A tyrosine, set in a strand with leucines and glutamates nearby, was the landmark of the site on our target, a HAD family hydrolase. The binder was a nanobody, with residues numbered sequentially along each chain. Every structure and outcome here was computed, and none was measured.

The target sequence: MIELAVLDMAGTTIDEAGAVYRALRAAVERTGLAVADEDLQTWMGTDKREAIDALVRLGGGTPTPELVEESYAAFAAYLREAYAATPPQPLPGVEQALAELRARGIKVALTTGFSEDVAGPLLAAIGWSTGEGGNLDAVVTSDEVGRGRPAPYLIHRAMEKTGVLDVRSVLAAGDTAVDLQAGTNAGAGVVVGVLTGKVDESYLATHPHTYILASAAEIPALAETAAR

The starting nanobody: EVQLVESGGGLVQPGGSLRLSCAASGFPFSSKSYIGWVRRAPGKGEELVAYIFPDKGKTWYADSVKGRFTISADISKNTAYLQMNSLRVEDTAVYYCARLLLSANNRLVPLYWGQGTLVTVSS

Modelled complex:
Amino acid sequence: MIELAVLDMAGTTIDEAGAVYRALRAAVERTGLAVADEDLQTWMGTDKREAIDALVRLGGGTPTPELVEESYAAFAAYLREAYAATPPQPLPGVEQALAELRARGIKVALTTGFSEDVAGPLLAAIGWSTGEGGNLDAVVTSDEVGRGRPAPYLIHRAMEKTGVLDVRSVLAAGDTAVDLQAGTNAGAGVVVGVLTGKVDESYLATHPHTYILASAAEIPALAETAAR
Amino acid sequence: EVQLVESGGGLVQPGGSLRLSCAASGFPFSSKSYIGWVRRAPGKGEELVAYIFPDKGKTWYADSVKGRFTISADISKNTAYLQMNSLRVEDTAVYYCARLLLSANNRLVPLYWGQGTLVTVSS
Repeated sequence: MIELAVLDMAGTTIDEAGAVYRALRAAVERTGLAVADEDLQTWMGTDKREAIDALVRLGGGTPTPELVEESYAAFAAYLREAYAATPPQPLPGVEQALAELRARGIKVALTTGFSEDVAGPLLAAIGWSTGEGGNLDAVVTSDEVGRGRPAPYLIHRAMEKTGVLDVRSVLAAGDTAVDLQAGTNAGAGVVVGVLTGKVDESYLATHPHTYILASAAEIPALAETAAR
Repeated sequence: EVQLVESGGGLVQPGGSLRLSCAASGFPFSSKSYIGWVRRAPGKGEELVAYIFPDKGKTWYADSVKGRFTISADISKNTAYLQMNSLRVEDTAVYYCARLLLSANNRLVPLYWGQGTLVTVSS
């Protein structure tokens, strides 16, 4: 029986038109370093400061705390500009899927590689919130945990916030390799990849998973099947 | 309310052709959805006949139909097709359209099924 669905934000539940992918690349390349597509794909879905640190190193640079913070500031600015030009919106069918899960008594949490300074405004802009009248049971941002994906900590924090005790009753879903790794590392009962992000099906399929879906909108049907 | 509605079945002579259609609704039909055809012949179990993953043009066919059947999809119409040529008596079956999920170990498992359409190959 699934009691908690833990879902990624950008690329899984929210359509942000690939802005994160482009902003992350730009934030590192502004330092004069080249970013290989393969490296960028590997680090999608992680904490953005960690991603910047890693991508600078992989590009042959030396990430200092000052460089990482400067690049993060640029990343955040690039995202704000992109979102102003093309406002994010829920992916098709996802709002209904979240409501269906909650109507069945399944708690819904979002986790993200974003810090609160990015995640909070994004959710506010699309009208998503926790609490009375909201559509979510919890949100966990990367600055709430000691380590982002592929560590299980975002998922475990979502369990704490929702009061769900048994990790085997958790469905973890995301659009990146690190989402699948985090779900597996957490011990989630169902680990789901979705194909609404930038990562190819063939690459996701090389990582441990229970199912790969076209979209998070299909999760309610899967949650019923898994319960039987 | 996911629906997969098959059509195009009927009676055909050996060596003939039929084109099955599968109209999908109630889920985000996309080029990144595995869609397949499963058949059940009288007194026999289910056989996965073909599947397609449209985004990459990835197709697969059972040995029993390879070279005779062709699967395709039109995402703009939320429709998958099975072109069946050089039909044989042993192709007689109810043909079901299925939404398939990629599971662990690269195995495809059905999530949704249609009602089926009967194909009879007989003189």

That tyrosine was Y211. The nanobody's CDR3 lay against its strand, Y211 to L213, while CDR1 and CDR2 met the target's loop residue L195 and helix residue E201.

Round one paired L102F with L111F in CDR3, and predicted affinity was far lower. The binder's L102 had rested against target E201 and I212, with a backbone hydrogen bond to I212, and L111 had touched target A221. The variant had no reliable pose. The rings may have been too bulky, though neither was tested alone.

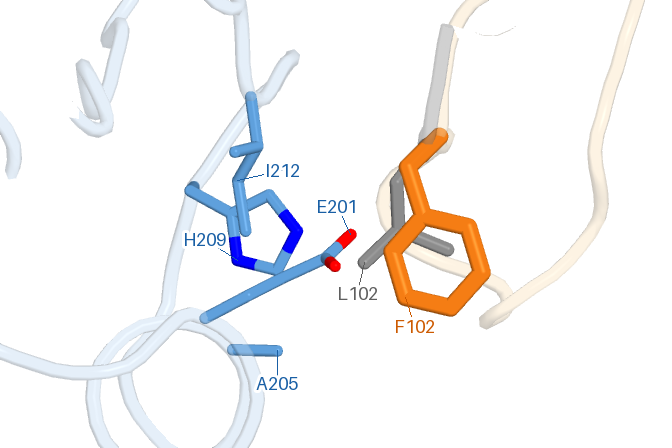
L102F beside target E201, A205, H209 and I212, with the old side chain gray, the new one orange and target residues blue. Dashes in these pictures mark polar contacts in a single prediction; the text follows the consensus of the predictions, so the two can differ.

Round two, K32I in CDR1 with K58R in CDR2, scored far below the incumbent, still the starting design. The binder's K32 had lain against target L195 and hydrogen-bonded to its backbone, whereas K58 only grazed target E201. No dependable pose emerged. Isoleucine's side chain cannot make that bond, which may have contributed.

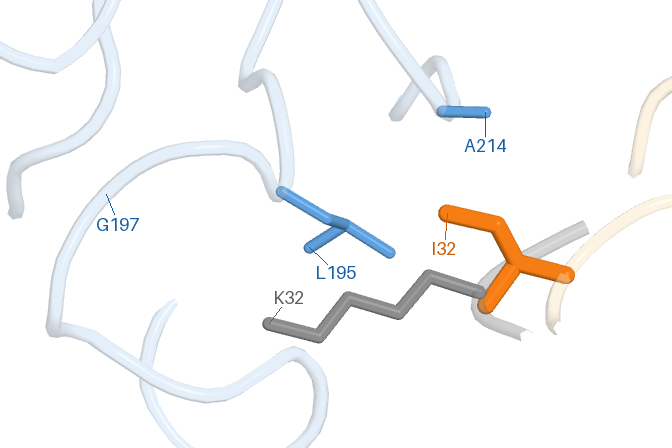
K32I with target L195, G197 and A214.

Round three made one CDR3 substitution, L101D, and brought a large predicted loss. The leucine had nestled against target Y211 and L213, and the aspartate variant could not be placed with confidence. Burying a charge against those nonpolar surfaces was probably too costly.

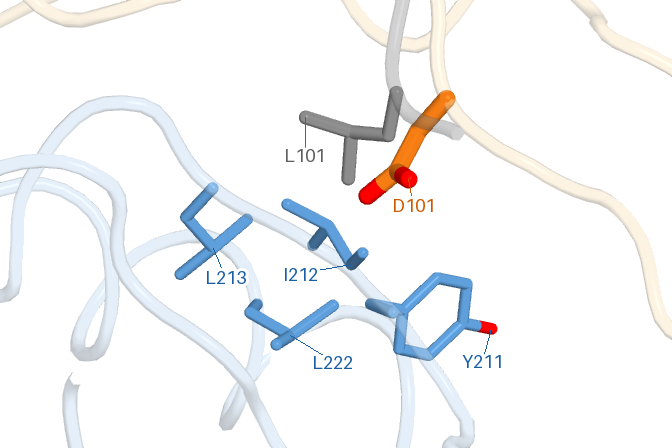
L101D, laid onto the incumbent's pose, with target Y211, I212, L213 and L222.

In round four, P28T and K32G in CDR1 were expected to reduce affinity. The proline had touched target A217, and glycine left no side chain to reach target L195. The resulting pose was uncertain, and either substitution could have mattered.

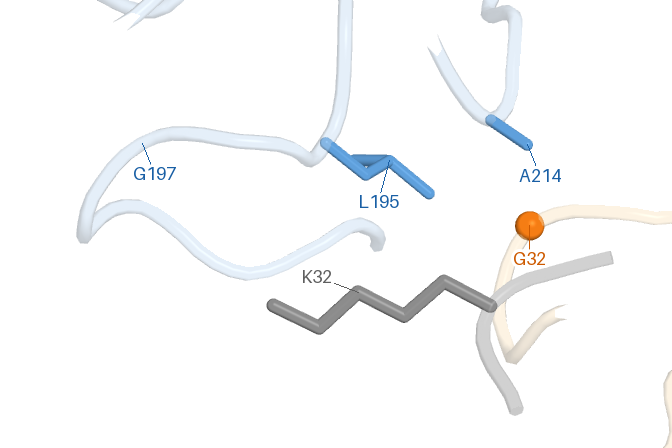
K32G near target L195, G197 and A214.

Round five changed CDR2 with F53Y and P54L, and scored below the incumbent. The binder's F53 had leaned on target L195 and E201, while P54 had no lasting contact. An added hydroxyl or a loop loosened by losing proline might have been responsible, but there was no trustworthy pose to settle it.

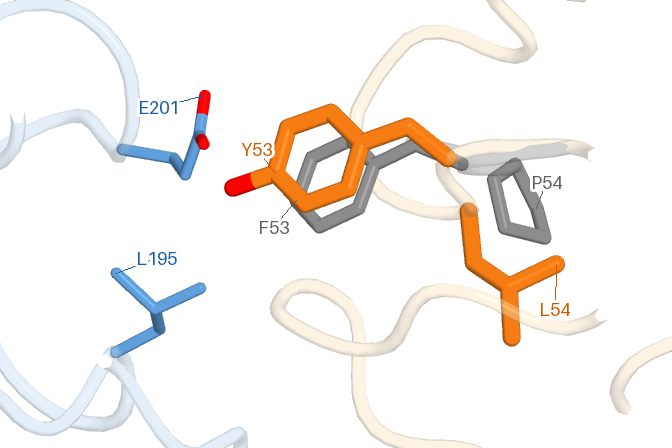
F53Y and P54L, laid onto the incumbent's pose, with target L195 and E201.

For round six, K32L came with N106F in CDR3, and the predicted loss was large. Leucine gave up the lysine's hydrogen bond to target L195, and phenylalanine put a ring where asparagine had just brushed target A205. Their new contacts could not be established.

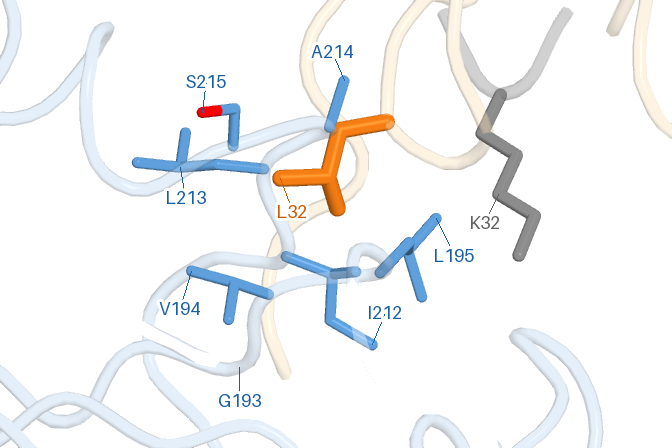
K32L, laid onto the incumbent's pose, with target G193 to L195 and I212 to S215.

Round seven tried K32G alone, and predicted affinity was much lower. With the side chain that had met target L195 gone, no convincing pose remained. This suggested that position 32 needed a side chain, whether for contact or to steady the loop. The contacts did not explain the milder loss when P28T accompanied it.

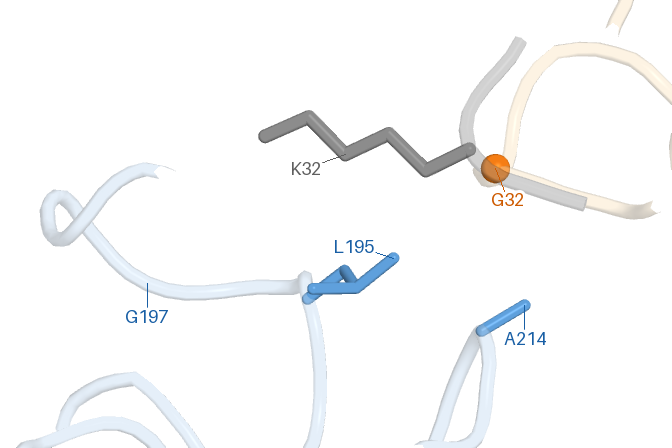
K32G alongside target L195, G197 and A214.

Round eight combined F27N and K32M in CDR1 for a predicted gain. Methionine lost the hydrogen bond but stayed against target L195 and also reached A214. The binder's F27 had skimmed target E218, N27 had no steady partner, and L102 lost its contact with target E201. A long, unbranched side chain seemed acceptable at 32, although the gain could have come from either substitution. Both were carried forward.

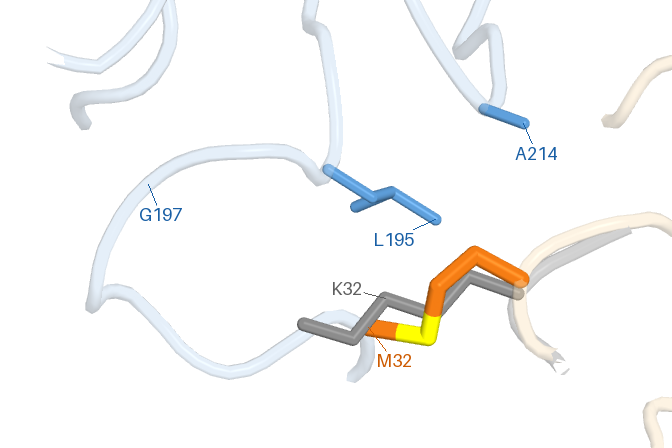
K32M with target L195, G197 and A214.

Round nine, M32G, scored far below this new incumbent. The methionine's packing against target L195 and A214 was removed, and the pose became unreliable. As with lysine earlier, the side chain appeared to help seat CDR1.

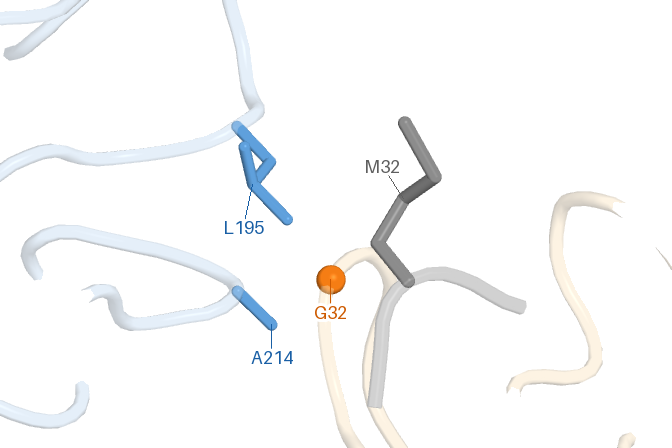
M32G, laid onto the incumbent's pose, with target L195 and A214.

In round ten, M32K and S33M together gave higher predicted affinity. Lysine regained its hydrogen bond to the backbone of target L195, and M33 settled against target A214, which serine had hardly reached. The neighbours plausibly divided the work, one supplying a polar bond and the other nonpolar packing, though their effects were not separated. Elsewhere, binder N27 hydrogen-bonded to target E218, binder A104 paired backbones with target T210, and binder L111 met target L222. This became the incumbent.

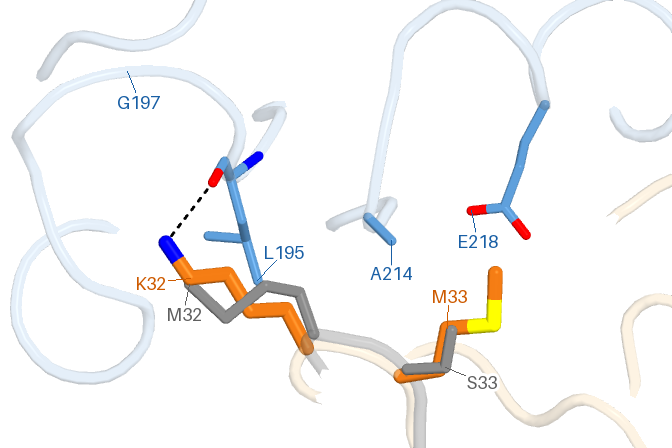
M32K and S33M with target L195, G197, A214 and E218.

Round eleven's substitution, L101V, was expected to enhance affinity. Valine touched the same target residues as leucine, Y211 and L213. Farther along CDR3, N106 gained hydrogen bonds to target H209 and the backbone of A205, while binder V109 left target Y211. Perhaps the shorter, strand-favoring side chain let the loop settle differently while preserving the nonpolar character that aspartate had lacked. The valine was kept.

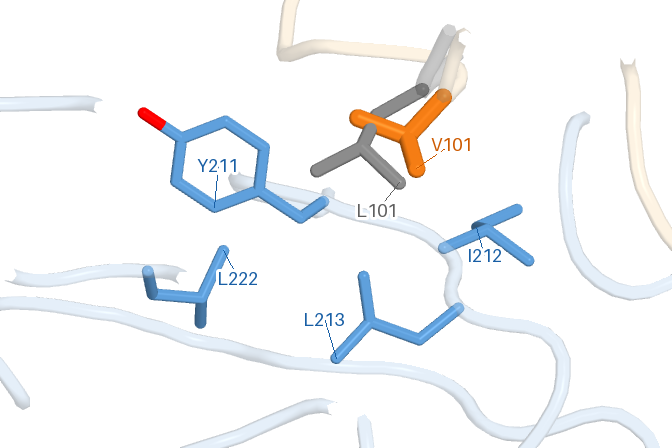
L101V with target Y211, I212, L213 and L222.

Round twelve brought Y34S in CDR1 and R99S in CDR3, and predicted affinity fell steeply. The tyrosine had packed against and hydrogen-bonded to target E201, and the arginine had formed a salt bridge with target E218. The variant found no clear pose. Serines were probably too short to serve these glutamates, but the loss could not be apportioned between them.

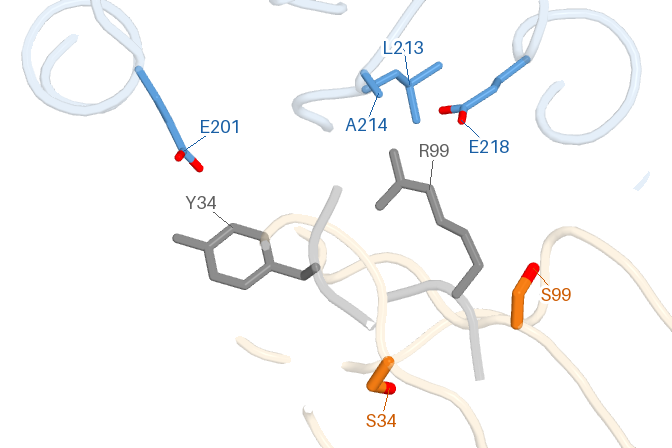
Y34S and R99S with target E201, L213, A214 and E218.

Round thirteen, A104P in CDR3, scored below the incumbent. Alanine's backbone hydrogen bond with target T210 gave way to simple packing, consistent with proline having no amide hydrogen to donate. Binder Y112 gained contact with target A221, but L102 left target E201, and S103 and N106 lost their bonds to target H209 and A205, respectively.

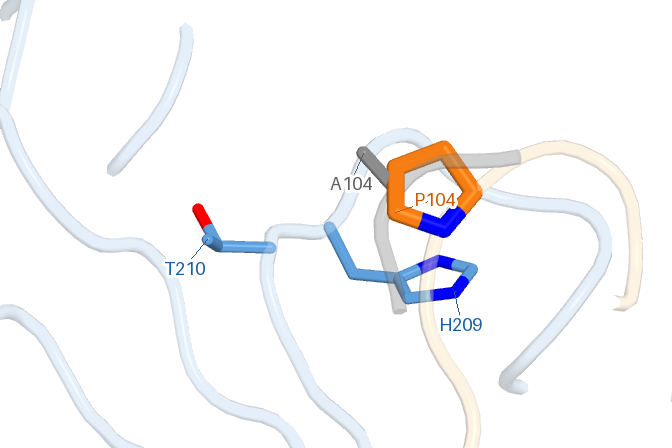
A104P with target H209 and T210.

A predicted loss followed M33I and A104S in round fourteen. Serine kept the backbone bond to target T210, but isoleucine scarcely reached target A214, where methionine had packed. Binder N27 and K32 also lost their hydrogen bonds to target E218 and L195. That pattern pointed toward the shorter, branched residue in CDR1, without clearing the serine.

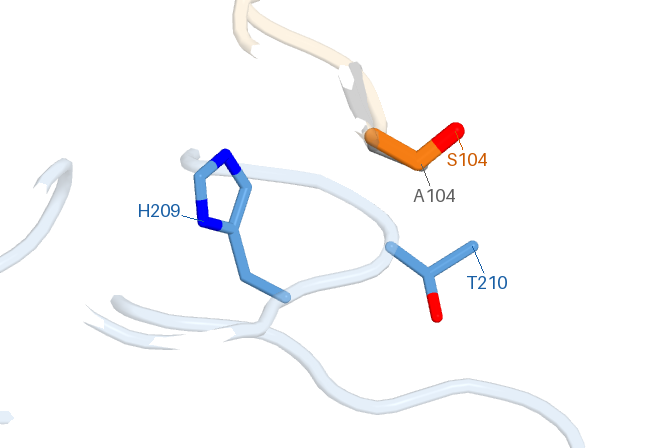
A104S with target H209 and T210.

Round fifteen put S103Q into CDR3, and predicted affinity was lower. Glutamine still lay against target Y211, but the backbone hydrogen bond to target H209 disappeared. So did binder N106's bonds to target A205 and H209, and L102's contact with target E201. The larger side chain may have nudged the loop out of place.

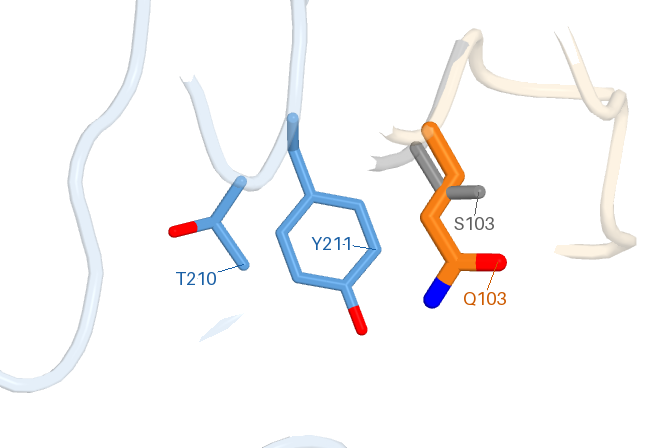
S103Q with target T210 and Y211.

The best design overall was therefore the incumbent from round eleven. It differed from the start by F27N, S33M and L101V, scored far above it, and had a confidently predicted interface.

Its sequence: EVQLVESGGGLVQPGGSLRLSCAASGNPFSSKMYIGWVRRAPGKGEELVAYIFPDKGKTWYADSVKGRFTISADISKNTAYLQMNSLRVEDTAVYYCARLVLSANNRLVPLYWGQGTLVTVSS

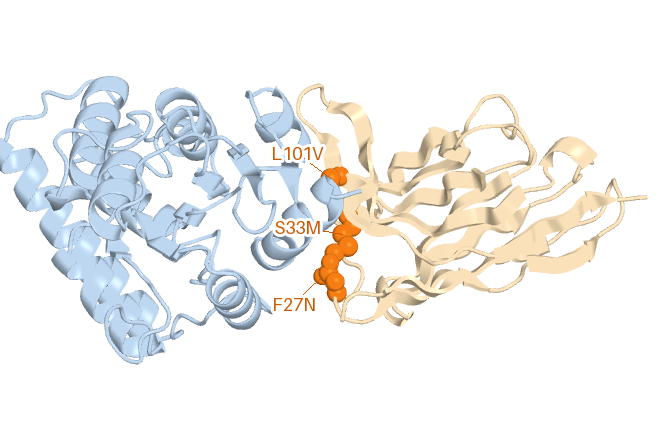
The whole final complex, with the target pale blue, the binder pale orange and side chains that differ from the start as orange spheres.

So what did this target want from a binder? Along the Y211 strand and the loop before it, the predictions favored a CDR3 held by nonpolar packing and backbone hydrogen bonds. That meant a compact hydrophobic residue at binder position 101, leucine at 102, and small residues at 103 and 104. Beyond those, binder N106 bonded to target A205 and H209, and L111 lay along the target helix from E218 to T225.

Around target L195 and A214, they favored long, unbranched side chains, best as binder K32 with M33, while F53 spanned target L195 and E201. The target's glutamates had polar partners, with binder Y34 at E201 and binder R99 and N27 at E218.

The predictions argued directly against glycine at binder position 32, aspartate at 101, glutamine at 103 and proline at 104. On the weaker evidence of paired substitutions, they also discouraged branched side chains at 32 and 33, aromatic rings at 102 and 111, and trimming Y34 and R99 to serine.